Designing a minibinder against a NUDIX domain-containing protein

Target, a NUDIX domain-containing protein from an unclassified Novosphingobium: MVGRVTEPAPRRIRRAARVLLFGPDGRLLLFRYTPSWSKPFWTAPGGECDPGEDFPDAARRELLEETGIRAEPVPLDHVREDDFVTLQHEPVRSLEHFFWARTALPDIDVSGHTELERSVMLEHRWFAPDEIADWPETIFPEDIRDLIARALQSSEGIRA

Starting binder, 88 residues: MDLEGLVQFVEAVRRILREFRALSPEERRRQGAEAKRELLRAYFRYRDELGEEAARSGELSPQQLQGVQIYMFNVLLDAYRQIDRLAQ

Backbone model:
């Protein structure tokens, strides 16, 4: 096919899905990570796609695994793309797709967390959107308020 | 700025996962703990190398450095979870 010359290796890409999960009253679920070697930070449920898994399936799986909630993730048409450059000028890319979902019942089941997660993630919180702007600890990603606004507009459009 | 520690960590994680997925289900159950230890060793090694690179360059703000560190940590958490799932 490509003769004896192999095409250049594709960029190394981490594919991940992240879900903005809204509960009653529009509060957003975030998990707090407190590794001993880093300042605490907060982020939404999510993680890397398995090989061959598309982003919506990964979003659904990660949401169920981390929260016990079965909900259908709705895409935000927002993709975070980060490039990292090596000494040999080969970029490494990270690709993260964002979704939103809603639950009427805010009780989550954390029994699906790994031993590592249980050692570094002892807390979750349902944030009011206005709490996020002045939160004293890092909330990742840094543009999460834009994502929240997009999710709320998307949710309103669906209801209309 | 040179983020070789980050790239080498991502490469190590992919190798560990690929090799683990190639094992039979019984072998995965037996070897899951060692695979997780290998992930942790790689994480701490390359996190330390990244910190040294950042200190030498001085080019990253504290916020930028934290973002890269959070990214590396998420890669670790995701890989650890994948091994747990595959080892069941």
């Amino acid at each position: 096919m490509v003769g004896r010359v192999t095409e250049p290796a594709p960029r190394r890409i981490r594919r991940a899905a992240r879900v903005l999960l809204f509960g009653p009253d529009g509060r957003l679920l975030l998990f707090r990570y407190t590794p001993s070697w880093s300042k605490p930070f907060w982020t939404a449920p999510g993680g890397e796609c398995d090989p061959g898994e598309d982003f919506p399936d990964a979003a659904r799986r990660e949401l169920l695994e981390e929260t016990g909630i079965r909900a259908e993730p709705v895409p935000l048409d927002h993709v975070r793309e980060d490039d990292f450059v090596t000494l040999q000028h080969e970029p490494v890319r990270s690709l993260e797709h964002f979704f939103w979902a809603r639950t009427a019942l805010p009780d989550i089941d954390v029994s699906g967390h790994t031993e590592l997660e249980r050692s570094v993630m002892l807390e979750h919180r349902w944030f009011a959107p206005d709490e996020i702007a002045d939160w004293p600890e890092t909330i990742f990603p840094e543009d999460i308020r834009d994502l929240i606004a997009r999710a709320l507009q998307s949710s309103e459009g669906i209801r209309a | 700025m040179d983020l070789e520690g980050l790239v080498q960590f991502v490469e190590a994680v992919r190798r560990i996962l690929r090799e683990f997925r190639a094992l039979s289900p019984e072998e995965r159950r037996r070897q899951g703990a060692e695979a997780k230890r290998e992930l942790l060793r790689a994480y701490f090694r390359y996190r330390d190398e990244l910190g040294e690179e950042a200190a030498r360059s001085g080019e990253l703000s504290p916020q930028q450095l934290q973002g890269v560190q959070i990214y590396m940590f998420n890669v670790l958490l995701d890989a650890y979870r994948q091994i747990d799932r595959l080892a069941q």

The target's site includes aromatic side chains (Y33, W37, F41, F84, F140), aliphatic ones (V92, L116), arginines (R12, R14, R61) and many acids (E48, D50, E62, E65, E66, E117). All structures here are modelled, and all outcomes are computed from them rather than measured. Each step makes one or more swaps in the incumbent, the best binder so far.

Step 1. Is the variant with L to A at position 40 predicted to bind more strongly?

Prediction: No, it appears to bind far more weakly, and L40 stays. This leucine in the binder's second helix has no steady target contact, yet the alanine variant cannot be placed on the target with confidence. The contacts do not explain the loss; perhaps the larger side chain supports the binder's fold.

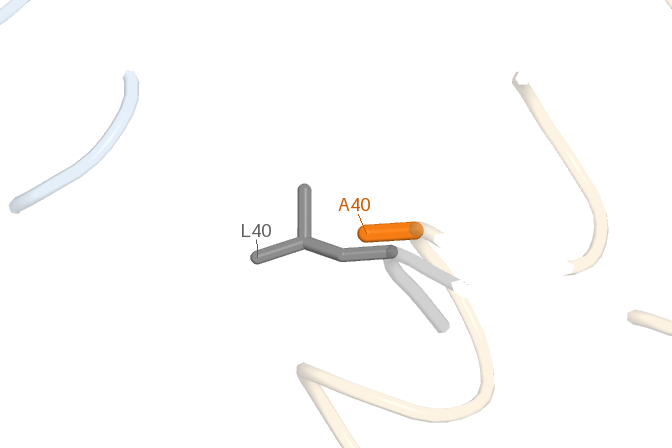
L to A at position 40, with no target residue near enough to draw; close-ups show the old side chain in gray, the new in orange and target residues in blue. Dashes in these pictures mark polar contacts in a single prediction; only those that persist from model to model count as bonds in the text.

Step 2. What is the net effect of Y to N at position 71 with R to T at position 81?

Prediction: A large loss in binding, so neither is kept. In the binder's third helix, Y71 lies against target R14, F84 and S94, while R81 forms salt bridges with target E62, E65, E66 and E117. The variant has no reliable bound arrangement. Losing either the broad ring or the positive charge could be responsible.

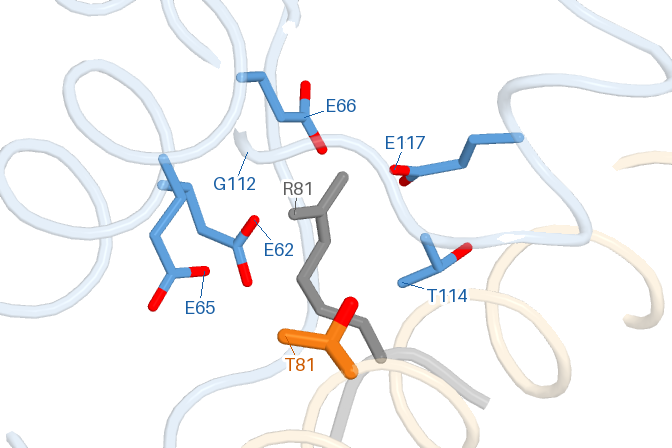
R to T at position 81, with target E62, E65, E66, T114 and E117.

Step 3. What do Q to E at position 82 and R to Q at position 85 do to binding?

Prediction: They weaken it greatly and are dropped. On the third helix, binder Q82 grazes target E48 and D50, and binder R85 pairs with target D50 and E65. Where the variant would sit is uncertain, but adding a negative charge and removing a positive one probably suits this acidic patch poorly.

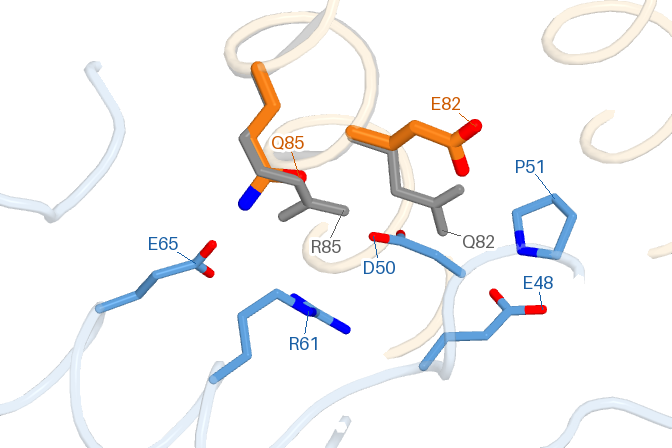
Q to E at position 82 and R to Q at position 85, laid onto the earlier design's pose, with target E48, D50, R61 and E65.

Step 4. Would E to R at position 11 hurt the binder's grip?

Prediction: Yes, it would weaken binding, so E11 remains. This first-helix glutamate forms a salt bridge with target R12, whereas arginine only brushes target E90. Replacing an attraction to R12 with a like charge is a plausible cause.

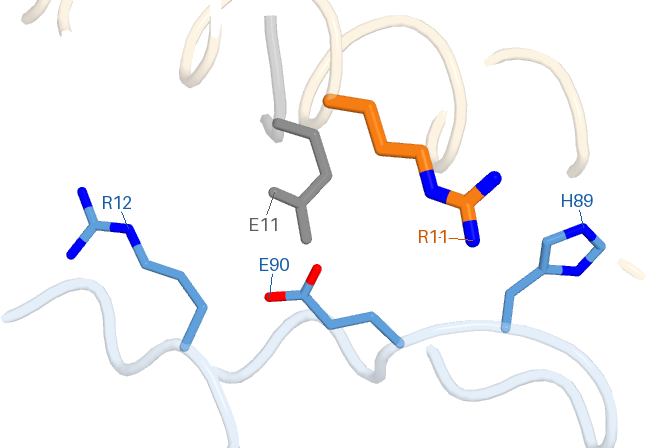
E to R at position 11, with target R12, H89 and E90.

Step 5. How does D to E at position 2 with I to L at position 70 rate: helpful, harmful or neutral?

Prediction: About neutral, and the incumbent stands. Either acid at binder loop position 2 rests on target L87, and either hydrocarbon at third-helix position 70 meets target F41 and F140. Some contacts shift elsewhere, but these conservative swaps seem to preserve the chemistry that matters.

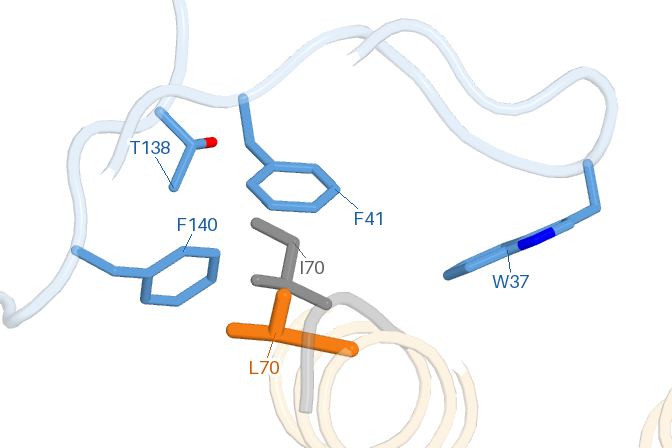
I to L at position 70, with target W37, F41, T138 and F140.

Step 6. Will I to L at position 16 with N to F at position 74 let the binder engage more strongly?

Prediction: Yes, more strongly, and both swaps enter the incumbent. Binder N74, on the third helix, hardly reaches target R14 and R18; phenylalanine settles against target Y33, F41 and T43. Position 16, on the first helix, has no steady target contact before or after. The new aromatic packing is the likelier explanation, though neither swap is tested alone.

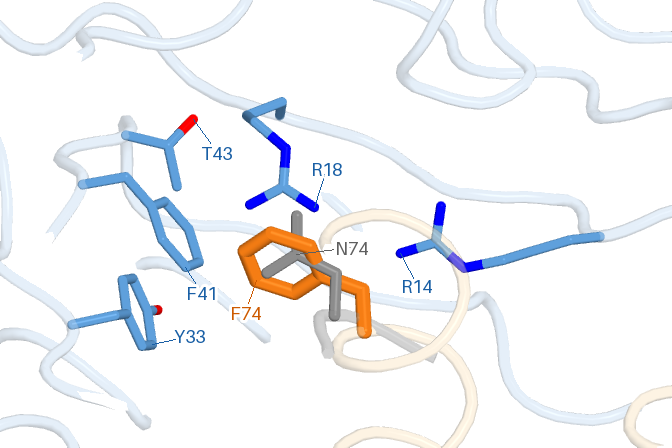
N to F at position 74, with target R14, R18, Y33, F41 and T43.

Step 7. Is the variant with Q to K at position 82 expected to bind more tightly?

Prediction: No, it appears comparable, and Q82 stays. In this incumbent, binder Q82 hydrogen-bonds to target E48; lysine makes salt bridges with target E48 and D50. The cost of drawing charged groups away from water may cancel the added attraction.

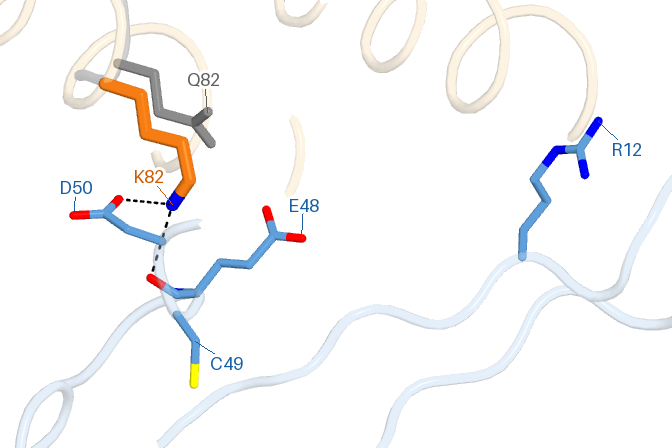
Q to K at position 82, with target R12, E48 and D50.

Step 8. What is the net effect of F to Y at position 44?

Prediction: A net gain in binding, and Y44 is carried forward. This second-helix position touches target W37 in the starting design, but it has no steady target contact in either the incumbent or the variant. The contacts do not explain why an added hydroxyl helps.

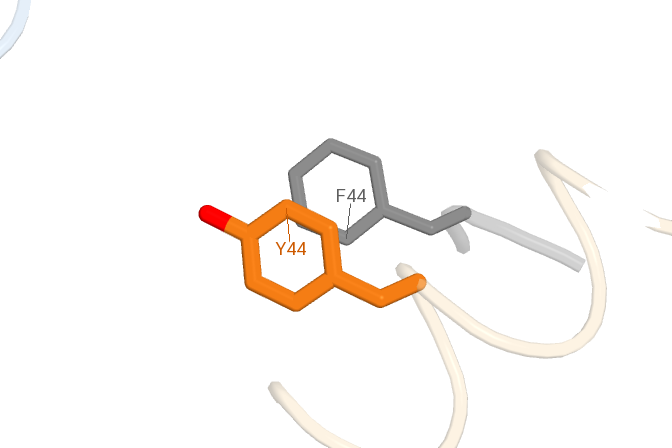
F to Y at position 44, with no target residue close enough to draw.

Step 9. What do L to V at position 77 and Y to M at position 80 do to binding?

Prediction: They weaken it greatly, and both are discarded. On the third helix, binder L77 packs against target Y33 and L116, and binder Y80 covers target T114 and L116. Valine instead meets the target's charged E117, while methionine only skims the tyrosine's partners. Binder L40, which now reaches target L116, also loses that contact. The pair probably loosens the hydrophobic cover around L116.

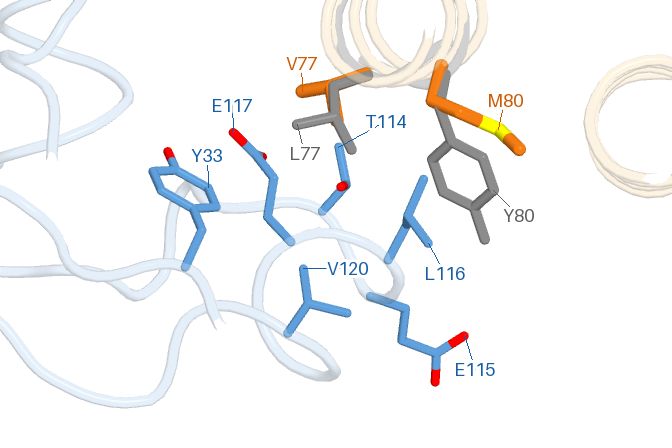
L to V at position 77 and Y to M at position 80, with target Y33, T114, L116 and E117.

Step 10. Would L to A at position 40 hurt the present incumbent's grip?

Prediction: Yes, severely, and L40 is again retained. Alanine gives up leucine's contact with target L116, and binder F73 slips off target Y33 and F41. Since this swap also fares badly in step 1, with no steady contact to lose, leucine may brace the binder's helices as well as touch the target.

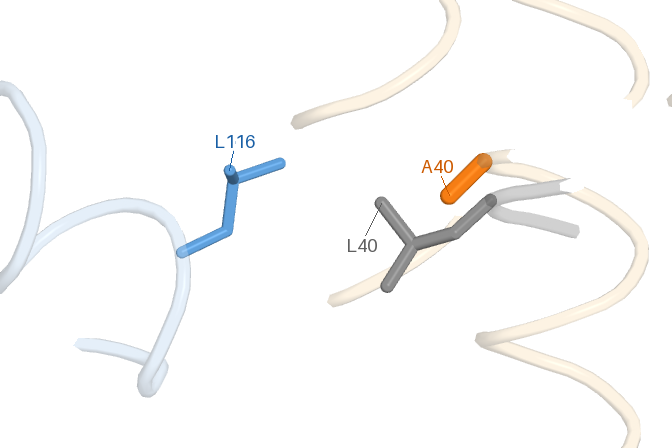
L to A at position 40, with target L116.

Step 11. Does Y to I at position 80 help, hurt or make no difference?

Prediction: It hurts, so Y80 stays. Isoleucine still meets target T114 and L116, but binder L40 parts from target L116, and binder R81 no longer packs against target E66. The broad ring may maintain a local fit that a smaller, branched side chain cannot, which would also agree with the methionine result.

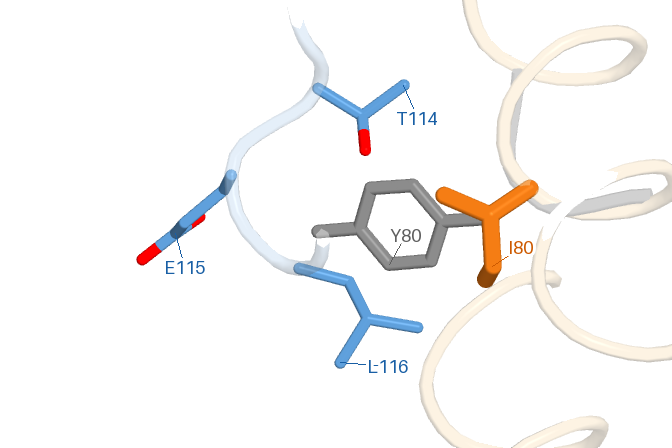
Y to I at position 80, with target T114, E115 and L116.

Step 12. Will F to W at position 74 let the binder engage more strongly?

Prediction: No, less strongly, and F74 remains. Phenylalanine contacts target Y33, F41 and T43; tryptophan keeps only F41. Taken with the original asparagine, this suggests a space that suits a single aromatic ring better than a small amide or a fused ring system.

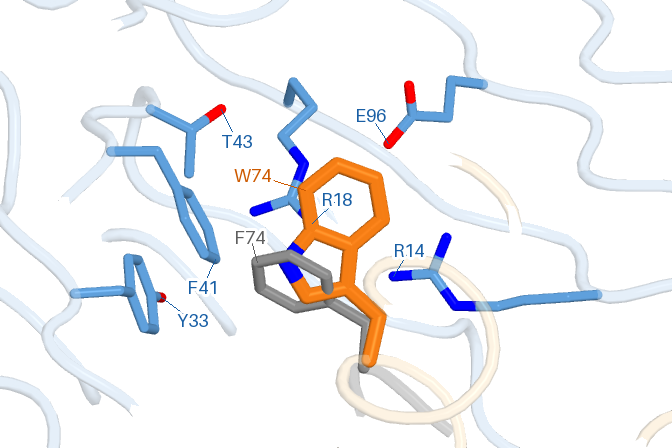
F to W at position 74, with target Y33, F41, T43 and their neighbours.

Step 13. Is the variant with L to F at position 6 predicted to bind more strongly?

Prediction: No, it appears weaker and is set aside. Binder L6, on the first helix, now sits against target L87 and V92, whereas phenylalanine meets target F84. Binder E11 also loses target R12, and binder Y71 loses target V92. The bulkier ring may displace this end of the interface.

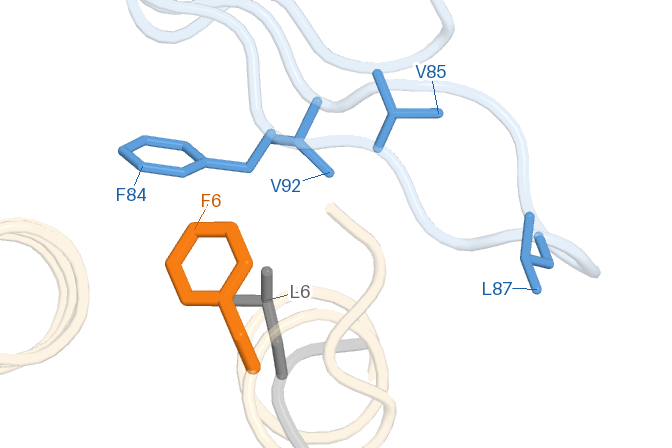
L to F at position 6, with target F84, L87 and V92.

Step 14. What is the net effect of R to F at position 85?

Prediction: A net loss in binding, so R85 is kept. Despite the like charge of nearby target R61, arginine bridges target D50 and E65. Phenylalanine finds no steady partner. As with glutamine in step 3, the missing positive charge is a likely cost.

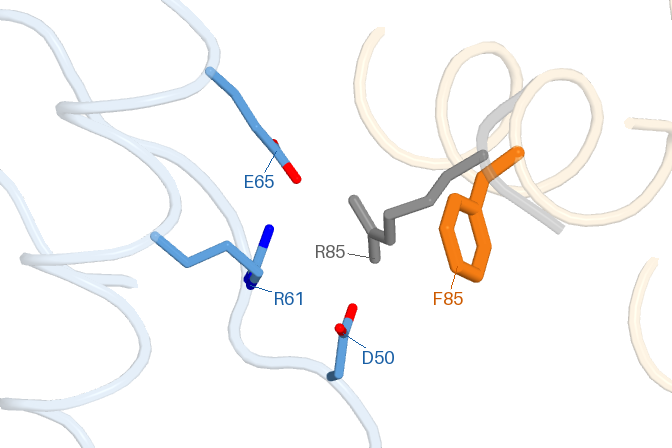
R to F at position 85, with target D50, R61 and E65.

Step 15. What do I to M at position 70 and V to S at position 75 do to binding?

Prediction: They strengthen it, and both third-helix swaps join the incumbent. Binder I70 here contacts target W37 and F140; methionine keeps both and adds target F41. Position 75 only grazes target R14 with either residue. Flexible methionine may fit among the rings better than isoleucine or leucine, but its effect cannot be separated from serine's. The gain comes even though binder E11 loses its salt bridge to target R12.

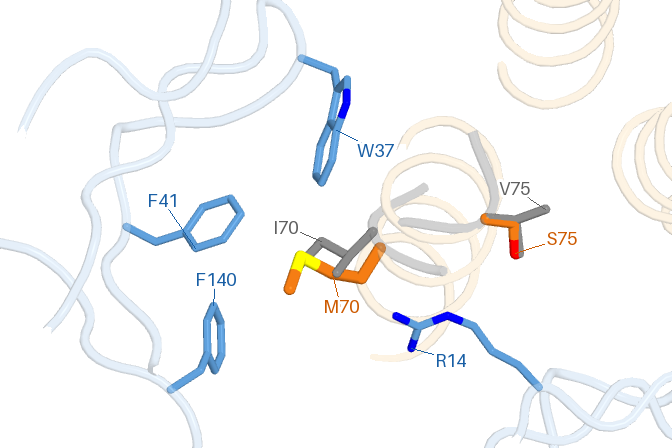
I to M at position 70 and V to S at position 75, with target R14, W37, F41 and F140.

The best design overall comes from step 15: MDLEGLVQFVEAVRRLLREFRALSPEERRRQGAEAKRELLRAYYRYRDELGEEAARSGELSPQQLQGVQMYMFFSLLDAYRQIDRLAQ

It differs from the start by L16, Y44, M70, F74 and S75. It is predicted to bind far better, with a confidently modelled interface.

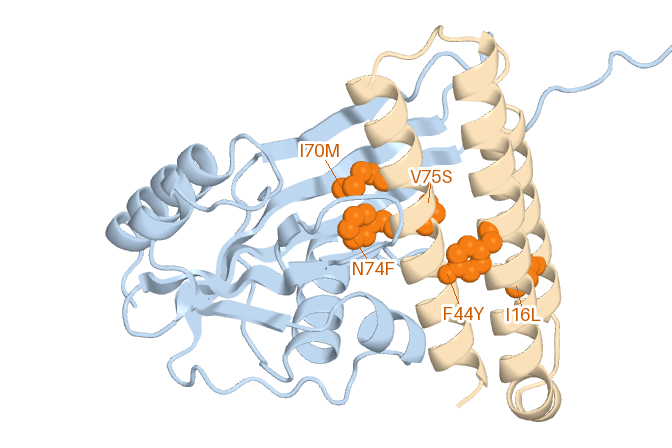
The final complex, with the target pale blue, the binder pale orange and side chains that differ from the start as orange spheres.

The predictions favor a binder whose third helix carries most of the interface. Against the target's aromatic patch of Y33, W37, F41 and F140, they favor hydrophobic side chains: methionine at position 70, accompanied by serine at 75, and phenylalanine at 74. Binder F73 also lies in this patch, though it is never varied, and binder Y71 spans target R14, F84 and V92. Around target L116, they favor leucines at 40 and 77 and tyrosine at 80. Facing the target's acids, they favor arginines at 81 and 85. Support for positions 70, 71, 77 and 81 comes only from paired swaps. Elsewhere, leucine is preferred at 6 and, for unclear reasons, tyrosine at 44.

The predictions argue against shrinking the side chains around target L116, enlarging binder positions 6 or 74, placing arginine at 11, or removing positive charge opposite the acidic patch. Extra salt bridges, as at position 82, need not bring any predicted gain.